# Shaping a minibinder for a Nakamurella PASTA domain-containing protein

Our target is a PASTA domain-containing protein from Nakamurella: MSRTVVTVPDVVGAGYADARRVAVAAGLLVVGVAPDGTPVPDDSAGLVVEQDPLPGEALRAGDTLQLRVGRPPGGDREPRDPDPLTHTGHGVPTDPPAERTDPDDDPDLVPA

We start from this minibinder: SRRERRKAMYKRAIKGLADMLKELKEKAPPELRPVVEKVISMVENGDPRVEETKAEVKERMKDHPDLRDYVMFILNNYSYYIEKLKAM

The two are predicted to dock like this:
Amino acid sequence: MSRTVVTVPDVVGAGYADARRVAVAAGLLVVGVAPDGTPVPDDSAGLVVEQDPLPGEALRAGDTLQLRVGRPPGGDREPRDPDPLTHTGHGVPTDPPAERTDPDDDPDLVPA
Amino acid sequence: SRRERRKAMYKRAIKGLADMLKELKEKAPPELRPVVEKVISMVENGDPRVEETKAEVKERMKDHPDLRDYVMFILNNYSYYIEKLKAM
């Protein structure tokens, strides 16, 4: 039951989701943080811009690899534009009707 | 050494940024491709004059906010890596 030594993978420059998958497969826990220190979602579209510890250093299985995730494309405070990750508006109804007063303009305008 | 591993990590990351820009250039409007090429050249050459390039991107791409924001994201990461390499 002793914890296996894990060589820290090199994930800087990778997408966060891929980096998370690689680190978890190596037996590490992952904490992703935005530049302001807030946690990022596991499926963040950002890139890993820094990691701690460095690639090639040693951790034990179950230890945490901290990944700093760059700001996603599309601005920090304006979730109006869909990210270039080809979201089709699915996943987050960030355009809730917002209590729009009109009765959904047209089904054709809700392409799926 | 640890320092050398960190330098290699930053250099690989910078190369990845250049690759992202090359893919972006294929999709950029033709009038903006020269700007994207300028950014690619800056990144590949390790040019430290990032702030002038950021200003040019903001002005030249003001009518394409998605493209502008993507290039600015790349430039901000490039600036971070250049500052880290310089401090080493």

Every structure and binding effect here comes from computation, not from measurement.

## Helix 1 and the surface around target Val12

Per the model, binding after the binder substitutions p.Met9Arg/p.Arg12Lys moves downward relative to the starting design, which remains our incumbent, the best so far. Binder Met9 lies against target Val12, Gln51, Leu54 and Pro55, while binder Arg12 forms a salt bridge with target Asp10. The variant cannot be placed reliably. A charge may suit that largely nonpolar patch poorly, but we cannot separate the two substitutions.

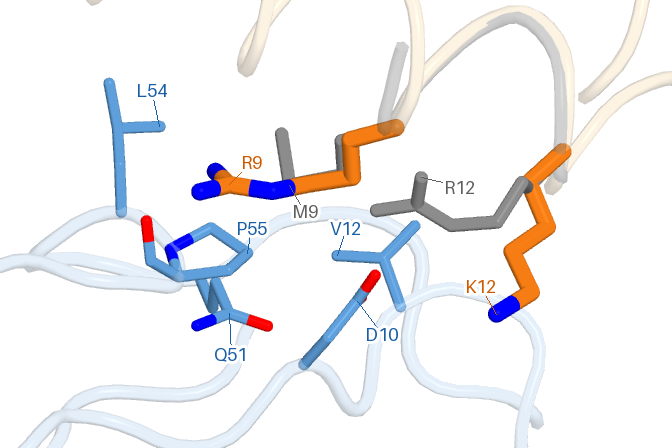
Here p.Met9Arg/p.Arg12Lys is laid onto the earlier pose, with old side chains gray, new ones orange, and target Asp10, Val12, Gln51, Leu54 and Pro55 blue. The close-ups each come from a single predicted structure, whose polar contacts are dashed; the description keeps to bonds found in a majority of the models.

We assess p.Gly16Arg; the binder is predicted to outperform the incumbent. Glycine has no lasting contact, whereas arginine hydrogen-bonds to the backbone of target Val12 and rests against Gly13, plausibly adding an anchor. The pose shifts too: among other changes, binder Arg5 pairs with target Glu57, and binder Tyr81 loses its bond to the backbone of target Val49. We carry Arg16 forward.

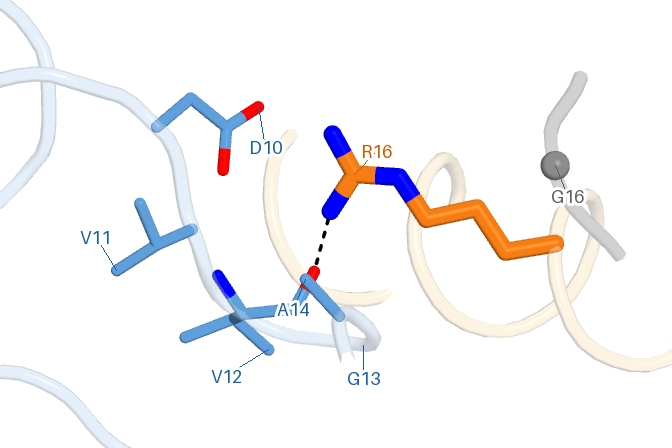
We see p.Gly16Arg beside target Asp10 through Ala14.

The predicted outcome of p.Leu17Met for target engagement is a loss. Leucine only grazes target Leu47, and methionine holds no persistent contact. So small a difference hardly explains the result, and we keep leucine.

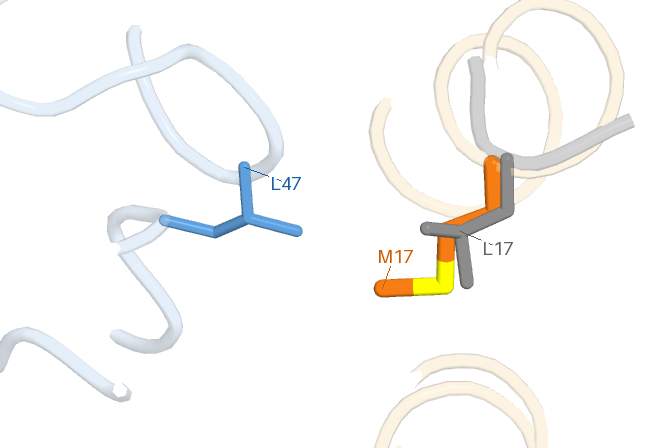
This is p.Leu17Met near target Leu47.

Adding p.Met9Leu/p.Asn76Val should make binding weaker, so we adopt neither. No dependable pose emerges. Branched leucine may fit the patch around target Val12 and Leu54 less well than flexible methionine. But binder Asn76, on helix 4, could also matter, despite having no regular partner on the target.

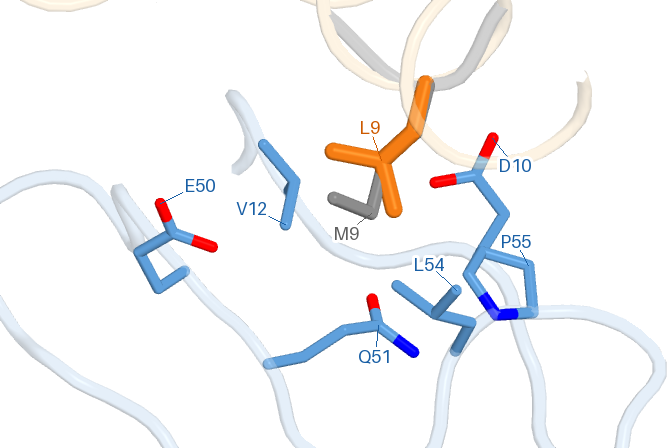
The p.Met9Leu substitution is overlaid on the earlier pose, near target Val12, Gln51, Leu54 and Pro55.

Per the model, binding after p.Tyr10Pro moves sharply downward, and tyrosine stays. In the incumbent, binder Tyr10 leans on target Glu50 and hydrogen-bonds to it; the variant has no credible placement. Proline lacks both the aromatic ring and the hydroxyl, and probably also disturbs helix 1, since its backbone nitrogen cannot donate a hydrogen bond.

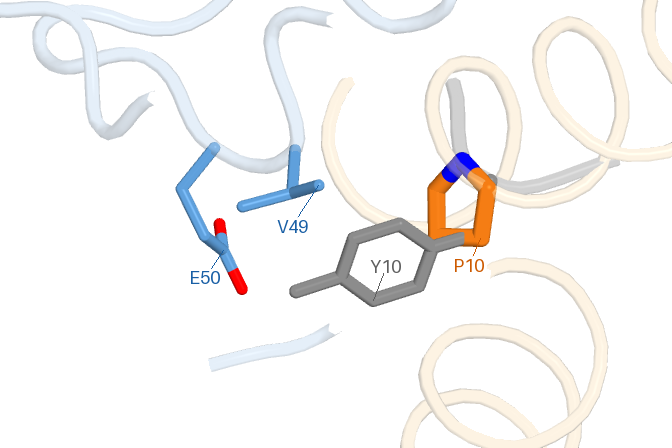
Here p.Tyr10Pro is laid onto the earlier pose beside target Val49 and Glu50.

We assess p.Arg2Met; the binder is expected to perform like the incumbent, which stands. Binder Arg2 forms salt bridges with target Asp52 and Glu57 and lies against Leu54. Methionine merely brushes the last two, and a few other helix 1 contacts lapse. Those salt bridges apparently contribute little on balance, perhaps because water competes for the charges.

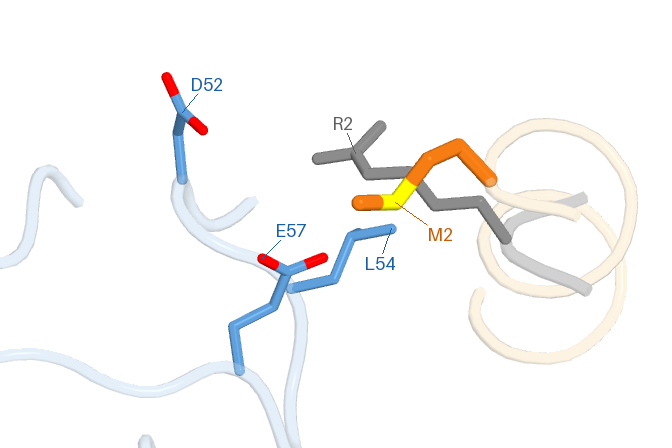
We see p.Arg2Met with target Asp52, Leu54 and Glu57.

The computed outcome of p.Arg16Leu is a large loss of engagement, so we retain arginine. Leucine's side chain cannot hydrogen-bond to the backbone of target Val12, and the variant finds no convincing pose. Nonpolar bulk, it seems, cannot replace arginine's reach and polar tip.

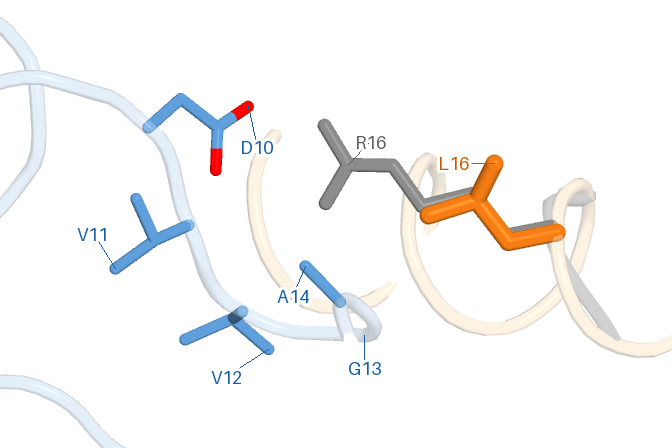
The earlier pose frames p.Arg16Leu alongside target Asp10 through Ala14.

## Helix 4 and the arginines of helix 1

Introducing p.Tyr81Arg should make binding much weaker, and we leave it behind. Binder Tyr81, on helix 4, sits against target Val12 and Val49 and hydrogen-bonds to the backbone of Val48. With arginine, the placement becomes uncertain. A likely reason is that valines offer nothing to compensate a charge pulled out of water.

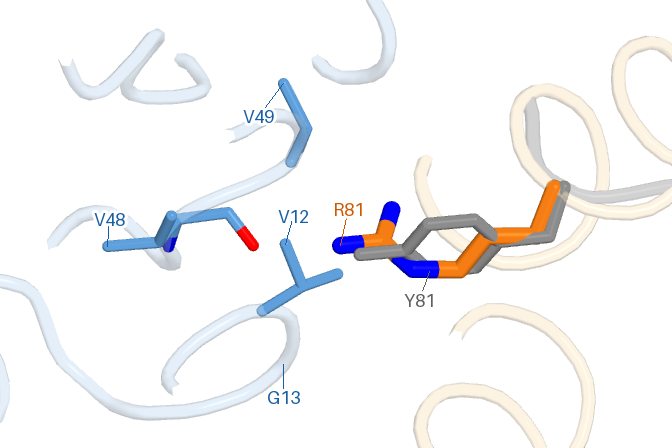
Here p.Tyr81Arg is overlaid on the earlier pose near target Val12, Val48 and Val49.

Modelled binding after p.Asp69Glu/p.Asn76Leu moves downward, so the incumbent holds. Binder Asp69 has a salt bridge with target Arg77, but glutamate only skims target Pro73 and Gly74. Binder Tyr80 also stops packing against target Glu50, while binder position 76 has no sustained contact either way. Keeping the charge does not preserve the pairing here, although either substitution could be responsible.

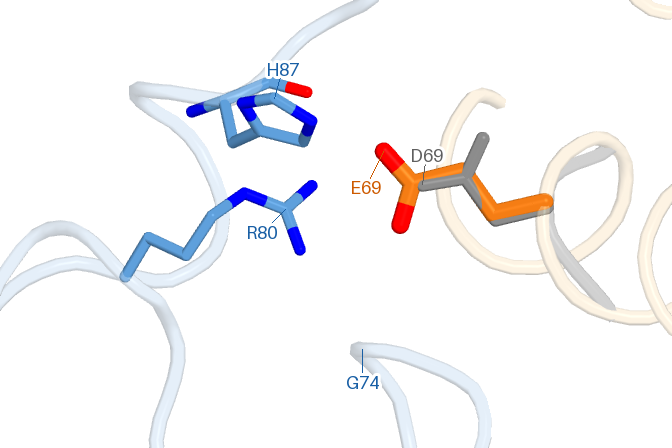
We see p.Asp69Glu near target Gly74, Arg80 and His87, with the old binder laid onto the new pose.

We assess p.Arg2Ile; the binder is predicted to match the incumbent, which we keep. Isoleucine retains contact with target Leu54 but gives up the salt bridges. As the pose adjusts, binder Arg5 bonds to the backbone of target Pro55, and binder Tyr80 meets target Arg68. As with methionine, the charge at this position looks dispensable.

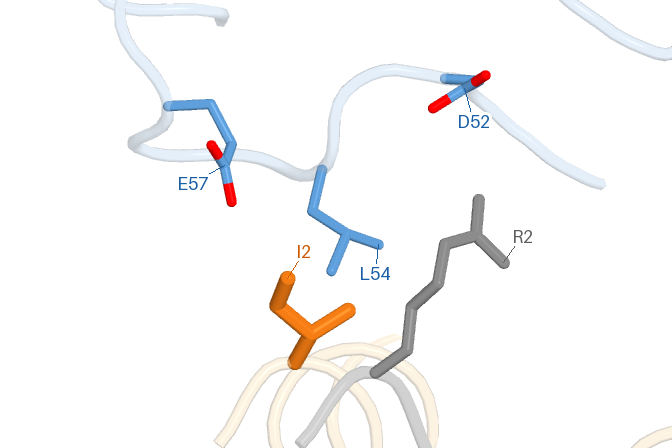
This is p.Arg2Ile beside target Asp52, Leu54 and Glu57.

The expected outcome of p.Asp69Leu for engagement is a loss, so aspartate stays. The salt bridge to target Arg77 disappears, the binder moves, and leucine makes only glancing contact with target Pro73. This time position 69 changes alone, which strengthens the case that its pairing is useful.

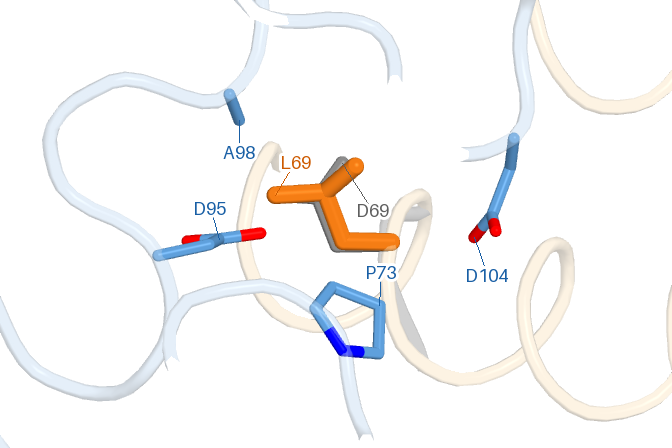
With the old binder on the new pose, p.Asp69Leu appears near target Pro73, Asp95, Ala98 and Asp104.

Adding p.Asn76Met should make binding weaker, and we keep asparagine. Neither side chain engages the target consistently, although the pose changes. The contacts leave this loss unexplained.

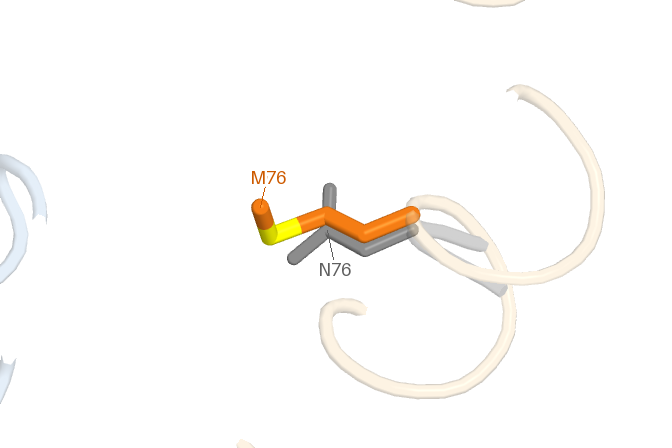
Here is p.Asn76Met, with the old binder on the new pose and no target residue close enough to draw.

Per the model, binding after p.Arg16Ala falls far below the incumbent's, so arginine stays. Alanine's methyl group cannot reproduce the hydrogen bond to the backbone of target Val12, and no reliable pose results. Both a small and a larger nonpolar replacement fare badly, suggesting that the long, hydrogen-bonding side chain is what counts.

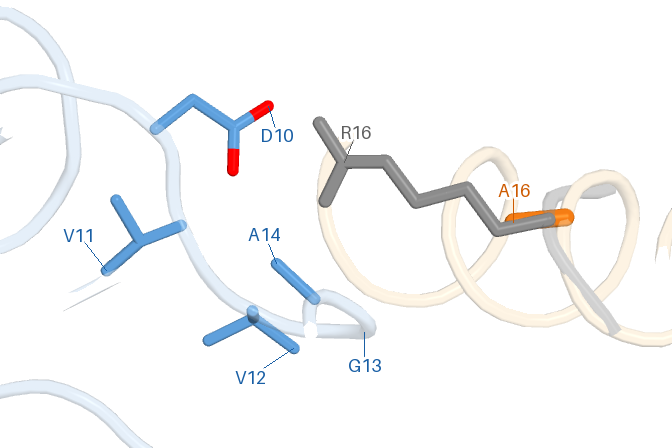
The earlier pose frames p.Arg16Ala beside target Asp10 through Ala14.

We assess p.Tyr81Met; the binder is predicted to outperform the incumbent by a wide margin. Methionine keeps the contact with target Val49 while giving up those with Val12 and the Val48 backbone. Nearby, binder Tyr10 leaves target Glu50 to touch Val12 and bond to the Val49 backbone. Binder Asn77 also meets target Val49, and binder Tyr80 loses its packing against target Glu50.

Compare tyrosine, arginine and methionine at this site: a flexible, uncharged side chain appears to suit it best, perhaps by letting its neighbors settle. This variant becomes the incumbent.

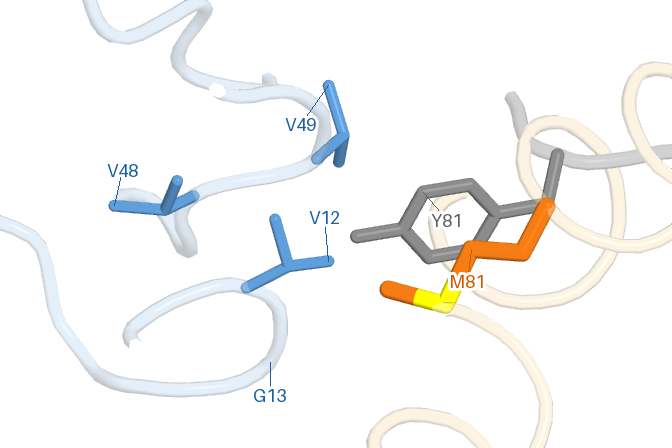
We see p.Tyr81Met with target Val12, Gly13, Val48 and Val49.

## The middle of helix 1 and the target's proline-rich loop

The predicted outcome of p.Ala13Gly/p.Glu59Arg for engagement is an improvement. Binder Ala13 rests on target Val12, whereas glycine scarcely reaches Val12 and Gly13 of the target. Binder position 59, on helix 3, has no stable contact before or after. In the shifted pose, binder Tyr10 returns to target Glu50, which binder Met9 now touches too. Losing a methyl group may let helix 1 reseat, or the added positive charge may suit this acidic target. We cannot tell which, and both substitutions go forward.

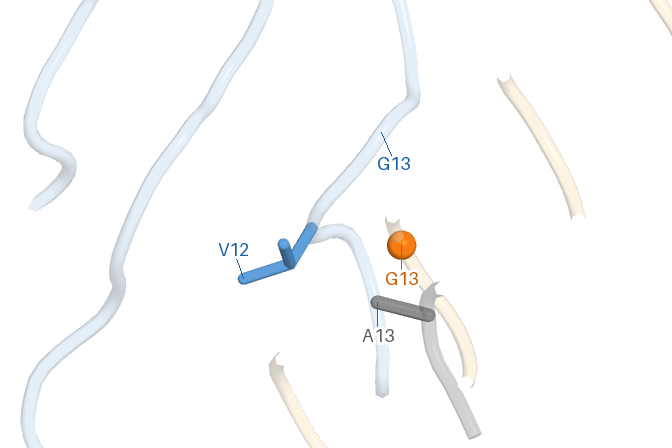
The binder's p.Ala13Gly substitution appears beside target Val12 and Gly13.

Adding p.Leu67Val/p.Tyr70Ile should leave binding about the same, so the incumbent stands. On helix 4, binder Leu67 grazes target Pro96 and binder Tyr70 lies against target Pro93; neither replacement maintains a contact. The pose moves, and binder Arg68 draws away from the like-charged target Arg77, which might offset the lost packing.

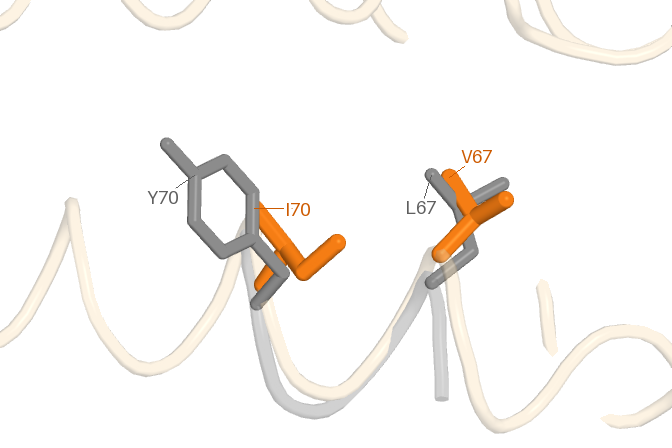
Here is p.Leu67Val/p.Tyr70Ile, with the old binder on the new pose and no target residue within drawing range.

Per the model, binding after p.Tyr70Ile alone moves neither up nor down, and we keep tyrosine. Again the pose shifts and the contact with target Pro93 goes. Aromatic rings often pair well with proline, but this pairing seems to add little.

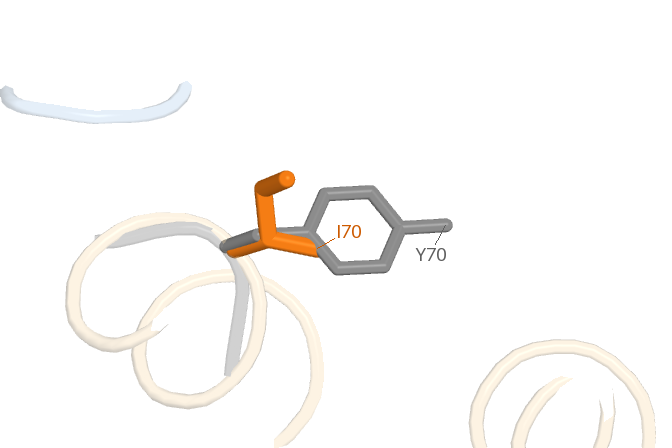
We see p.Tyr70Ile with the old binder on the new pose and no target residue near enough to show.

We assess p.Tyr10Lys/p.Arg12Ile; the binder is predicted to underperform the incumbent badly, and we take neither substitution. Binder Tyr10 and Arg12 engage target Glu50 and Asp10 respectively, and without them the pose is unresolved. Lysine could in principle pair with glutamate but lacks tyrosine's broad ring, while isoleucine cannot form a salt bridge. Either change, or both, may account for the loss.

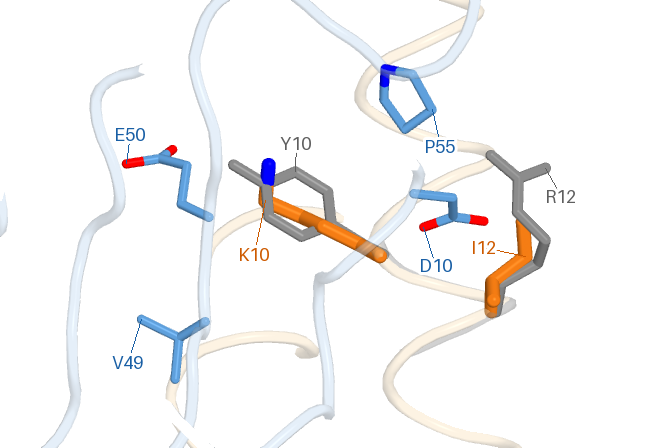
Here p.Tyr10Lys/p.Arg12Ile is laid onto the earlier pose near target Asp10, Val49, Glu50 and Pro55.

## The whole interface

Our best design carries p.Ala13Gly/p.Gly16Arg/p.Glu59Arg/p.Tyr81Met and is predicted to bind far better than the start: SRRERRKAMYKRGIKRLADMLKELKEKAPPELRPVVEKVISMVENGDPRVEETKAEVKRRMKDHPDLRDYVMFILNNYSYMIEKLKAM

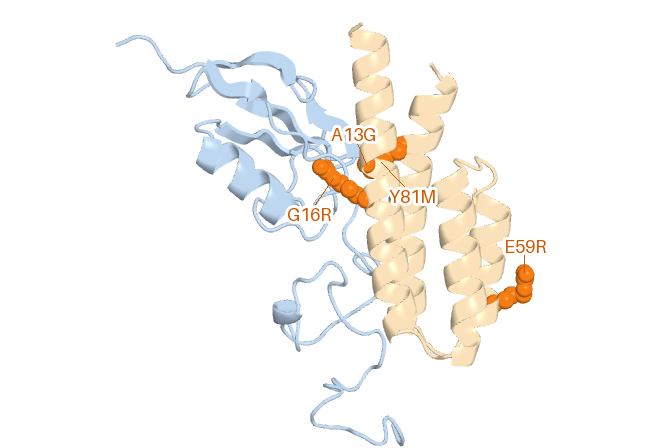
The whole complex shows the target in pale blue and the binder in pale orange, with side chains changed from the start as orange spheres.

So what does this target want? On binder helix 1, the predictions favor arginine at position 16, which in the finished design bonds to the backbone of target Val12 and pairs with Asp10. They also favor keeping binder Met9 on the patch around target Val12 and Leu54, binder Tyr10 against target Glu50, and binder Arg12 beside target Asp10, though that evidence comes mostly from paired substitutions.

On binder helix 4, they favor flexible, nonpolar methionine at 81 against target Val12 and Val49, aspartate at 69 opposite target Arg77, and, for unclear reasons, asparagine at 76. Binder Phe73, Asn77 and Tyr80 add contacts around target Leu47, Val49 and Glu50, but remain untested. Binder Gly13 and Arg59 are supported only as a pair, while positions 2 and 70 tolerate the nonpolar replacements we have seen.

Above all, the predictions argue against a binder with proline at 10, a positive charge at 81, or a nonpolar side chain in place of Arg16.